# Side-chain substitutions in a nanobody against ribosomal RNA large subunit methyltransferase H

A largely helical surface that mixes arginine, lysine and glutamate with leucine poses a chemical problem: a binder must accommodate charges of both signs while covering the hydrocarbon between them. The site considered here belongs to ribosomal RNA large subunit methyltransferase H from Bacillota. All structures and changes in binding are computed predictions, not measurements.

Target sequence: MKIKLITVGKLKEDYLRKGVDYYIKQLKKSYEVEVIELLDEKTPDTRSSKQEERIKSLEGERILSKVAPEDYVITLEIDGKKLDSEGFRSLMTSSLGDKKSVAFVIGGSLGISREVSKRSDYKLSFSDMTFPHQLMKLILLEQLSKARA

Starting nanobody: QLQLQESGPGLVKPSETLSLTCTVSGGSVGDSDYAWGWIRQPPGKGLEWIGHIFYNGYARYNPSLENRVTISVDTSKNQFSLKLSSVTAADTAVYYCARTDVEHLSEDGLNFDYRGQGTLVTVSS

Residues are numbered sequentially along each chain, not by an antibody scheme. Initially, S32 and D33 of the binder's CDR1 engage target K66. CDR2 lies against target E61, L64, S65, V67 and P69, while CDR3 reaches target L39, R54, E61, R62 and S65. Each mutant is made from, and compared with, the reference: the best design so far, beginning with the starting nanobody. All substitutions are in the binder.

## F54→L and Y55→F

This CDR2 pair ranks lower. Leucine keeps target S65 but trades E61 for L64, position 55 stays peripheral, and binder V102 stops packing against target R62. Neither substitution can be singled out.

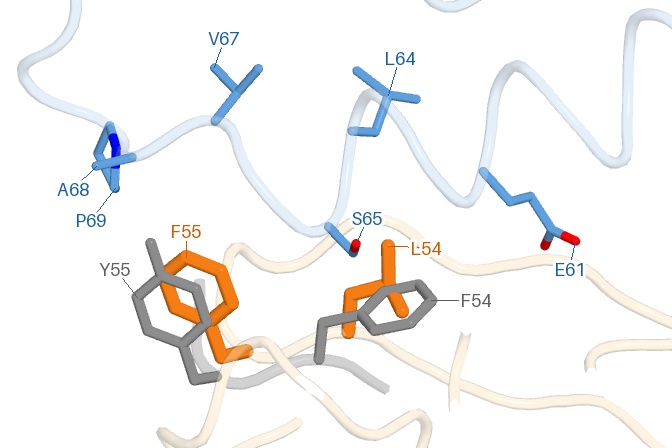
F54→L and Y55→F near target E61, L64, S65 and V67, with old side chains gray, new ones orange and target residues blue. Dashes in these pictures mark polar contacts in a single prediction; the text follows the consensus of the predictions, so the two can differ.

## Y55→L and Y58→L

The two leucines are predicted to be tolerated, ranking about level with the reference, which is retained. Position 55 gives up only marginal contacts. Binder L58 loses target E61 but still rests on L64, suggesting that an aliphatic group can serve here.

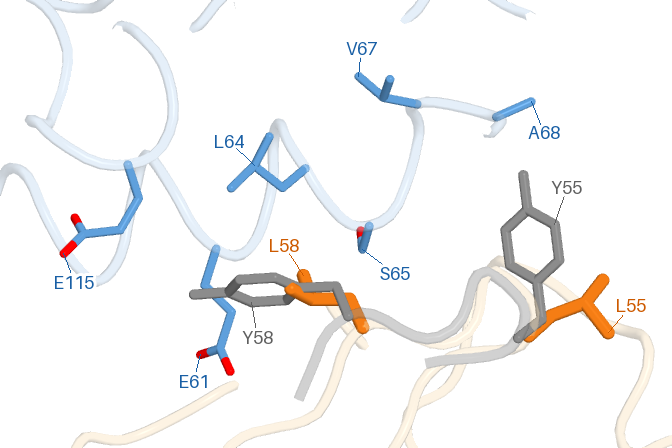
Y55→L and Y58→L near target E61, L64, S65 and V67.

## E103→Y and S106→Y

With these CDR3 substitutions, the mutant ranks far worse. In the reference, E103 hydrogen-bonds to the backbone of target L39, whereas S106 only grazes target L58. The mutant cannot be placed reliably, so its contacts are unknown.

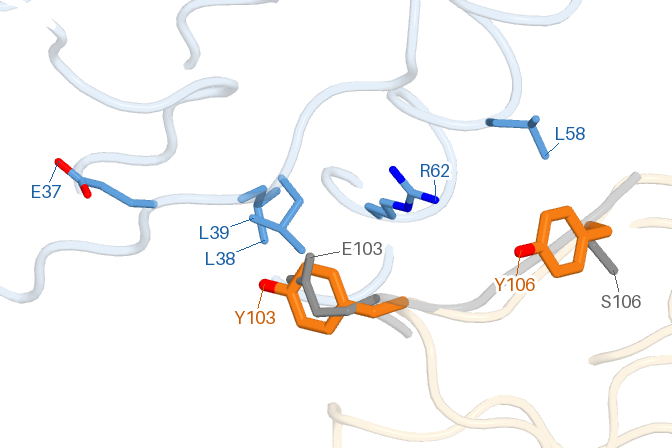
E103→Y and S106→Y near target L39, L58 and R62.

## F54→R and L105→N

This combination is predicted to be severely damaging. Two hydrophobic side chains that lay against target E61 become polar, and no dependable binding mode emerges. Lost nonpolar packing is a plausible cause.

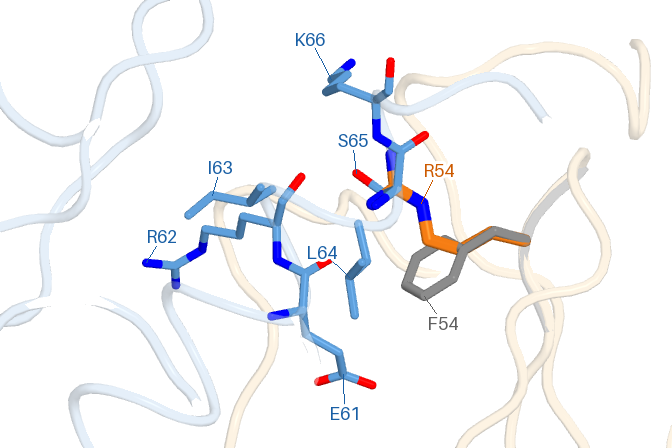
F54→R, overlaid on the reference pose, near target E61, L64 and S65.

## F54→N

Asparagine alone gives a far poorer predicted binder. Its placement is uncertain, but a small amide probably cannot replace the phenyl ring that covers target E61 and S65.

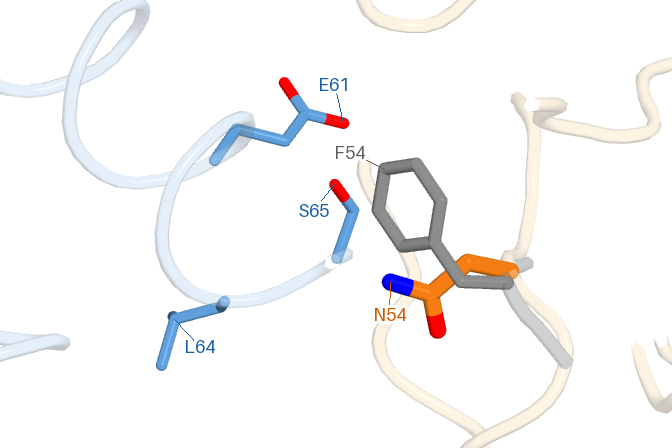
F54→N beside target E61, L64 and S65.

## R60→Y

This CDR2 substitution ranks higher and is carried forward. Tyrosine surrenders the salt bridge to target E61 but still packs there, adding packing and a hydrogen bond with target E115. That second attachment appears to outweigh both the lost ion pair and the lost contact between binder L105 and target E61.

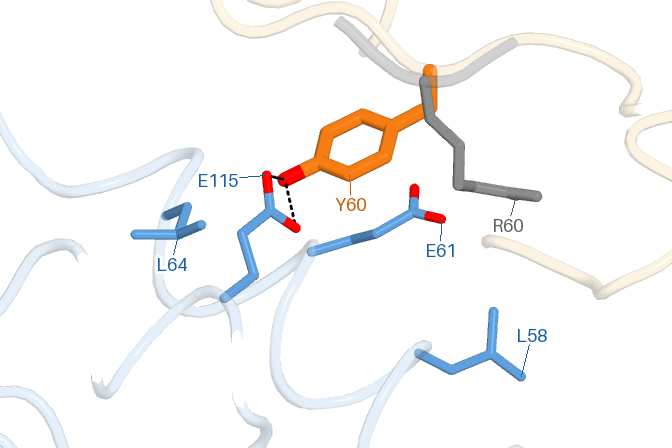
R60→Y among target L58, E61, L64 and E115.

## E103→Y

On its own, E103→Y ranks far below the new reference. Tyrosine still lies against target L38 and L39 but lacks the hydrogen bond to the L39 backbone. Binder V102 also loses target S65, and binder L105 its backbone bond to target R62, suggesting that the bulky ring disturbs the surrounding loop.

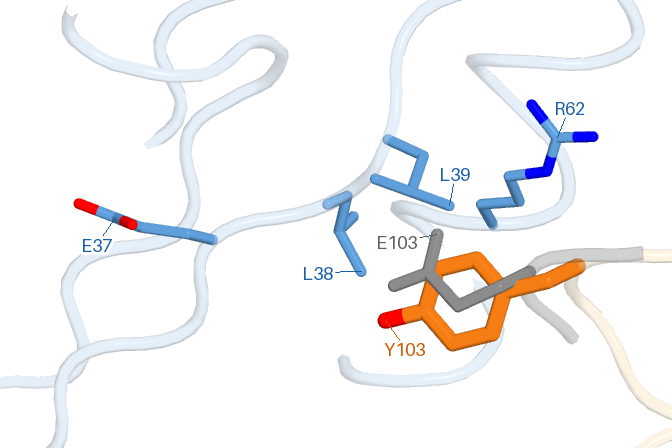
E103→Y beside target E37, L38, L39 and R62.

## D33→K and Y58→D

These charge changes are predicted to be highly damaging, and the complex is not modelled with confidence. Lysine replaces the salt-bridge partner of target K66 with a like charge, while aspartate puts a carboxylate where a ring covered target L64. Either could be responsible.

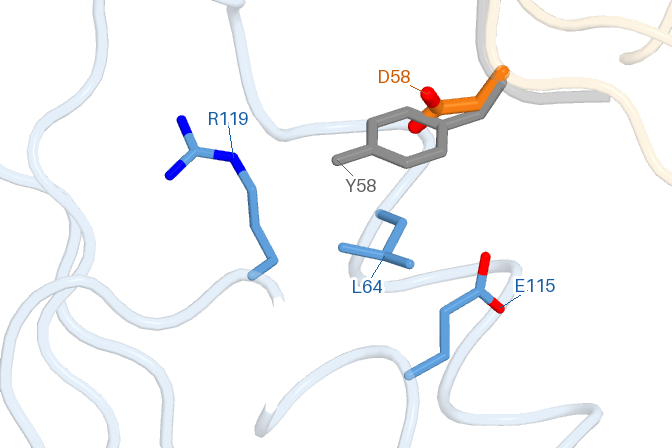
Y58→D, overlaid on the reference pose, near target L64, E115 and R119.

## Y60→H and E103→Y

The pair ranks much lower and has no reliable bound orientation. It replaces the binder residues that hydrogen-bond to target E115 and L39. Because E103→Y is already very damaging alone, the effect of histidine remains unresolved.

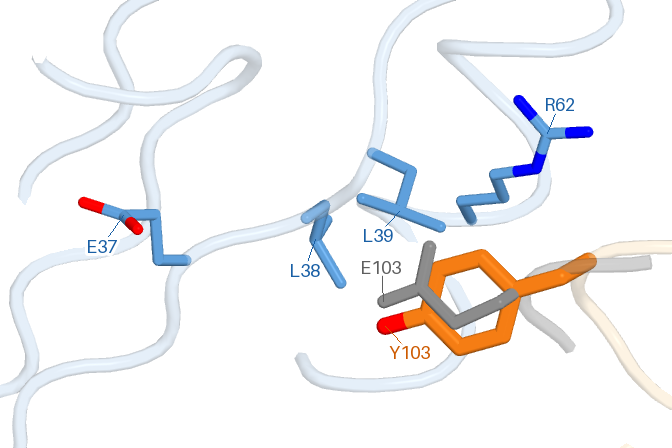
E103→Y near target L38, L39 and R62.

## V102→I and E107→M

Together, these CDR3 substitutions are predicted to be advantageous, and both join Y60 in the reference. Methionine gives up a salt bridge to target R54 but packs against both R54 and L58, a fitting role for a flexible, nonpolar chain. Isoleucine keeps the backbone hydrogen bond to target R62 without valine's packing, and binder E103 loses target L38. The contacts point toward methionine as the source of the gain, but no mutant isolates it.

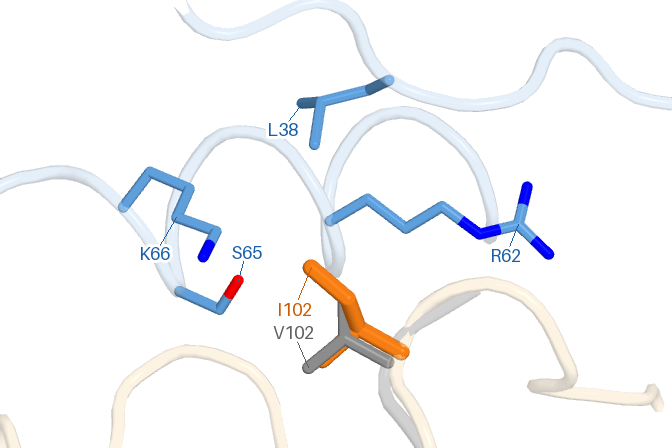
V102→I among target L38, R62, S65 and K66.

## Y55→R and I102→M

This mutant is a much poorer predicted binder. Arginine finds no stable partner, while methionine keeps the backbone bond and adds packing against target R62 and K66. Elsewhere, binder Y58 gains a hydrogen bond to target R119, but binder Y60 loses target E115 entirely, which may outweigh the additions.

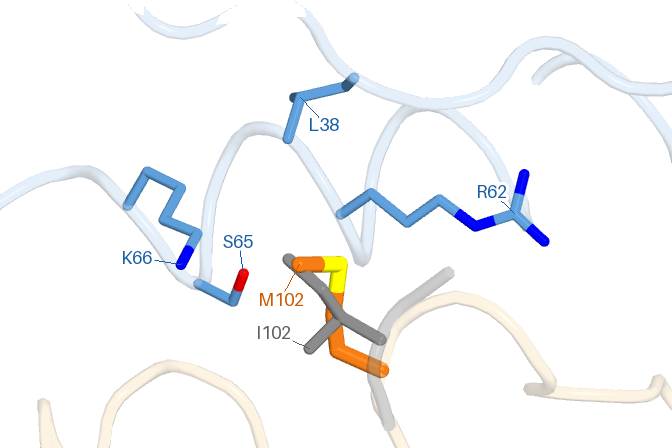
I102→M among target L38, R62, S65 and K66.

## N56→G and E103→Y

The ranking falls steeply with this pair. Glycine removes the CDR2 amide that hydrogen-bonds to the backbone of target L64 and V67, and binder Y60 again loses target E115. Here Y103 does bond to the target L39 backbone and also packs against R62, yet these contacts do not rescue the mutant.

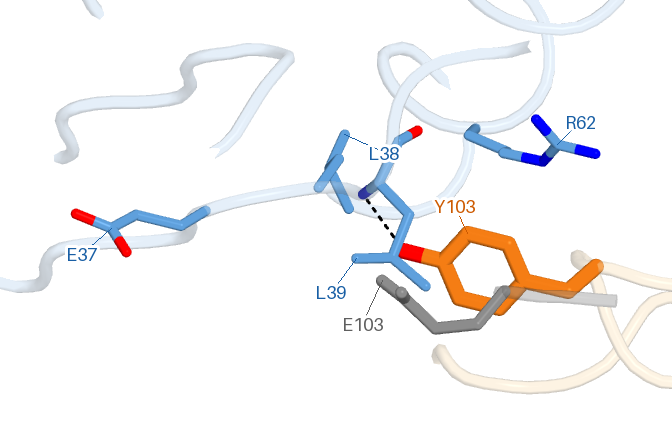
E103→Y with target E37, L38, L39 and R62.

## S32→A and Y60→N

These substitutions rank far worse. Alanine loses both of serine's hydrogen bonds to target K66. Asparagine bonds to target E61 but, being shorter than tyrosine, apparently cannot reach E115. Both losses may contribute.

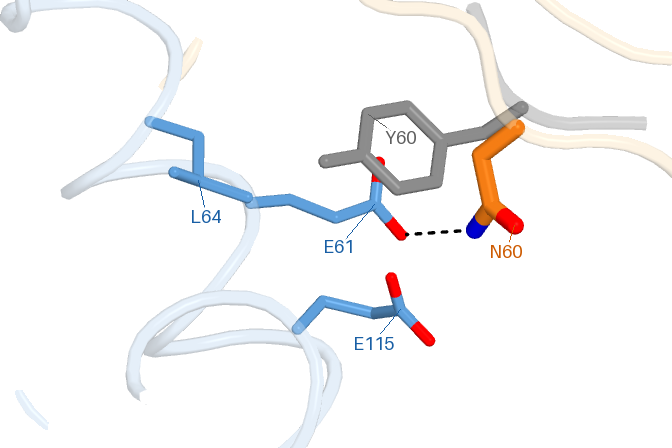
Y60→N near target E61, L64 and E115.

## Y58→Q

Glutamine alone is predicted to be strongly damaging, leaving the binding mode uncertain. Since leucine is tolerated here in an earlier pair, the likely requirement is a hydrophobic surface against target L64.

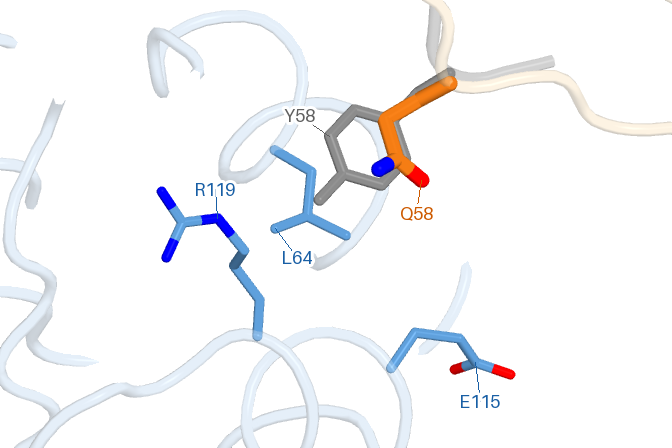
Y58→Q near target L64, E115 and R119.

## F54→L and I102→V

Combining leucine with the original valine ranks far lower. Both pack against target S65, but position 54 loses target E61, and binder S32 loses its bonds to target K66. New contacts from binder Y55 and Y58, to target V67 and E115 respectively, do not compensate. Both mutants containing F54→L thus rank lower, although neither tests it alone.

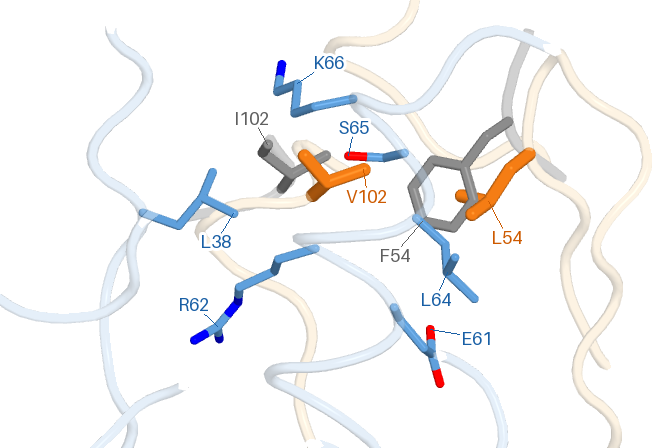
F54→L and I102→V near target E61, R62, S65 and K66.

## S32→K and F54→V

A far poorer predicted binder results, with no trustworthy placement. Lysine may be repelled by target K66, and valine is probably too small to span target E61 and S65 as phenylalanine does.

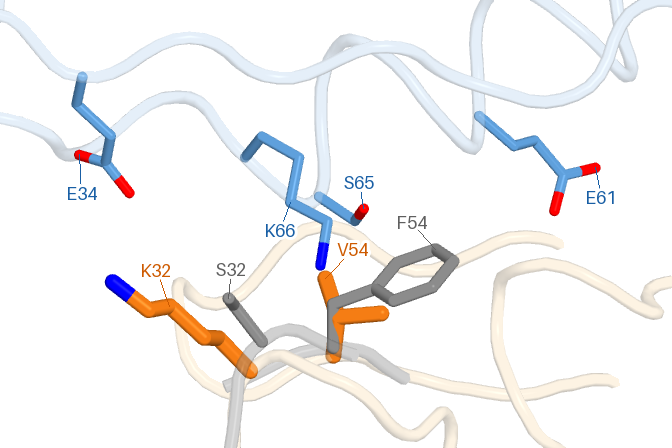
S32→K and F54→V near target E34, E61, S65 and K66.

## S32→Q

This CDR1 substitution ranks worse. The backbone hydrogen bond to target K66 survives, but the additional bond made by serine disappears, suggesting that its short hydroxyl side chain suits the spacing better than a long amide.

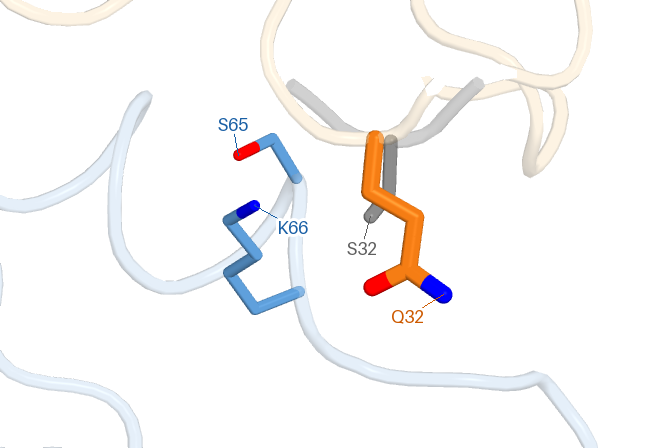
S32→Q beside target S65 and K66.

## D33→R and Y58→F

The pair is predicted to be very damaging. Phenylalanine preserves the packing against target L64, whereas arginine loses the salt bridge and scarcely reaches target K66. Charge reversal is the likelier cause, though a cost from removing the tyrosine hydroxyl is not excluded.

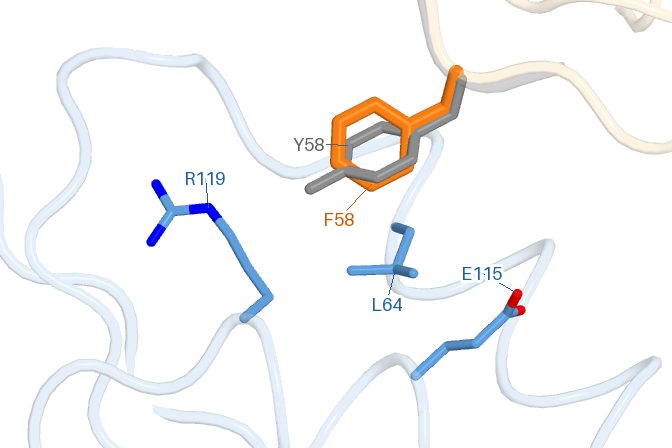
Y58→F near target L64, E115 and R119.

## The resulting design and what the predictions favor

The best design carries R60→Y, V102→I and E107→M. It ranks far higher than the starting nanobody, and its interface is predicted with confidence.

Final nanobody: QLQLQESGPGLVKPSETLSLTCTVSGGSVGDSDYAWGWIRQPPGKGLEWIGHIFYNGYAYYNPSLENRVTISVDTSKNQFSLKLSSVTAADTAVYYCARTDIEHLSMDGLNFDYRGQGTLVTVSS

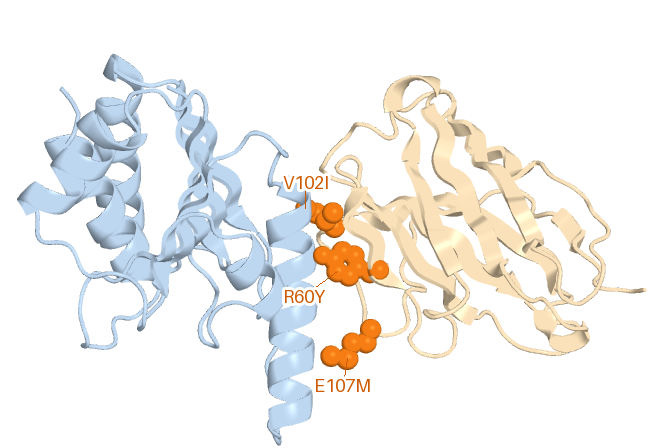
The whole final complex, with the target pale blue, the binder pale orange and the side chains from R60→Y, V102→I and E107→M as orange spheres.

In CDR2, the predictions favor phenylalanine at 54 over target E61 and S65, a hydrophobic side chain at 58 against target L64, and tyrosine at 60 spanning target E61 and E115. Position 55 makes little contact. Binder H52 hydrogen-bonds to target E61, and binder N56 to the target backbone, although neither is tested alone.

In CDR1, they favor a small hydroxyl at 32 and a carboxylate at 33, both facing target K66. In CDR3, they favor glutamate at 103 beside target L39, and the pairing of isoleucine at 102 with methionine at 107, the latter covering target R54 and L58. The binder backbone at 102 and 105 holds target R62.

The predictions argue against polar replacements at 54 or 58, tyrosine at 103 and glutamine at 32. On the weaker evidence of paired substitutions, they also disfavor positive charge at 32 or 33 and smaller side chains at 54, 56 or 60. Salt bridges need to be judged individually: the one to target K66 persists, while those to target E61 and R54 give way to neutral side chains that pack along the charged residue and also reach a neighbor.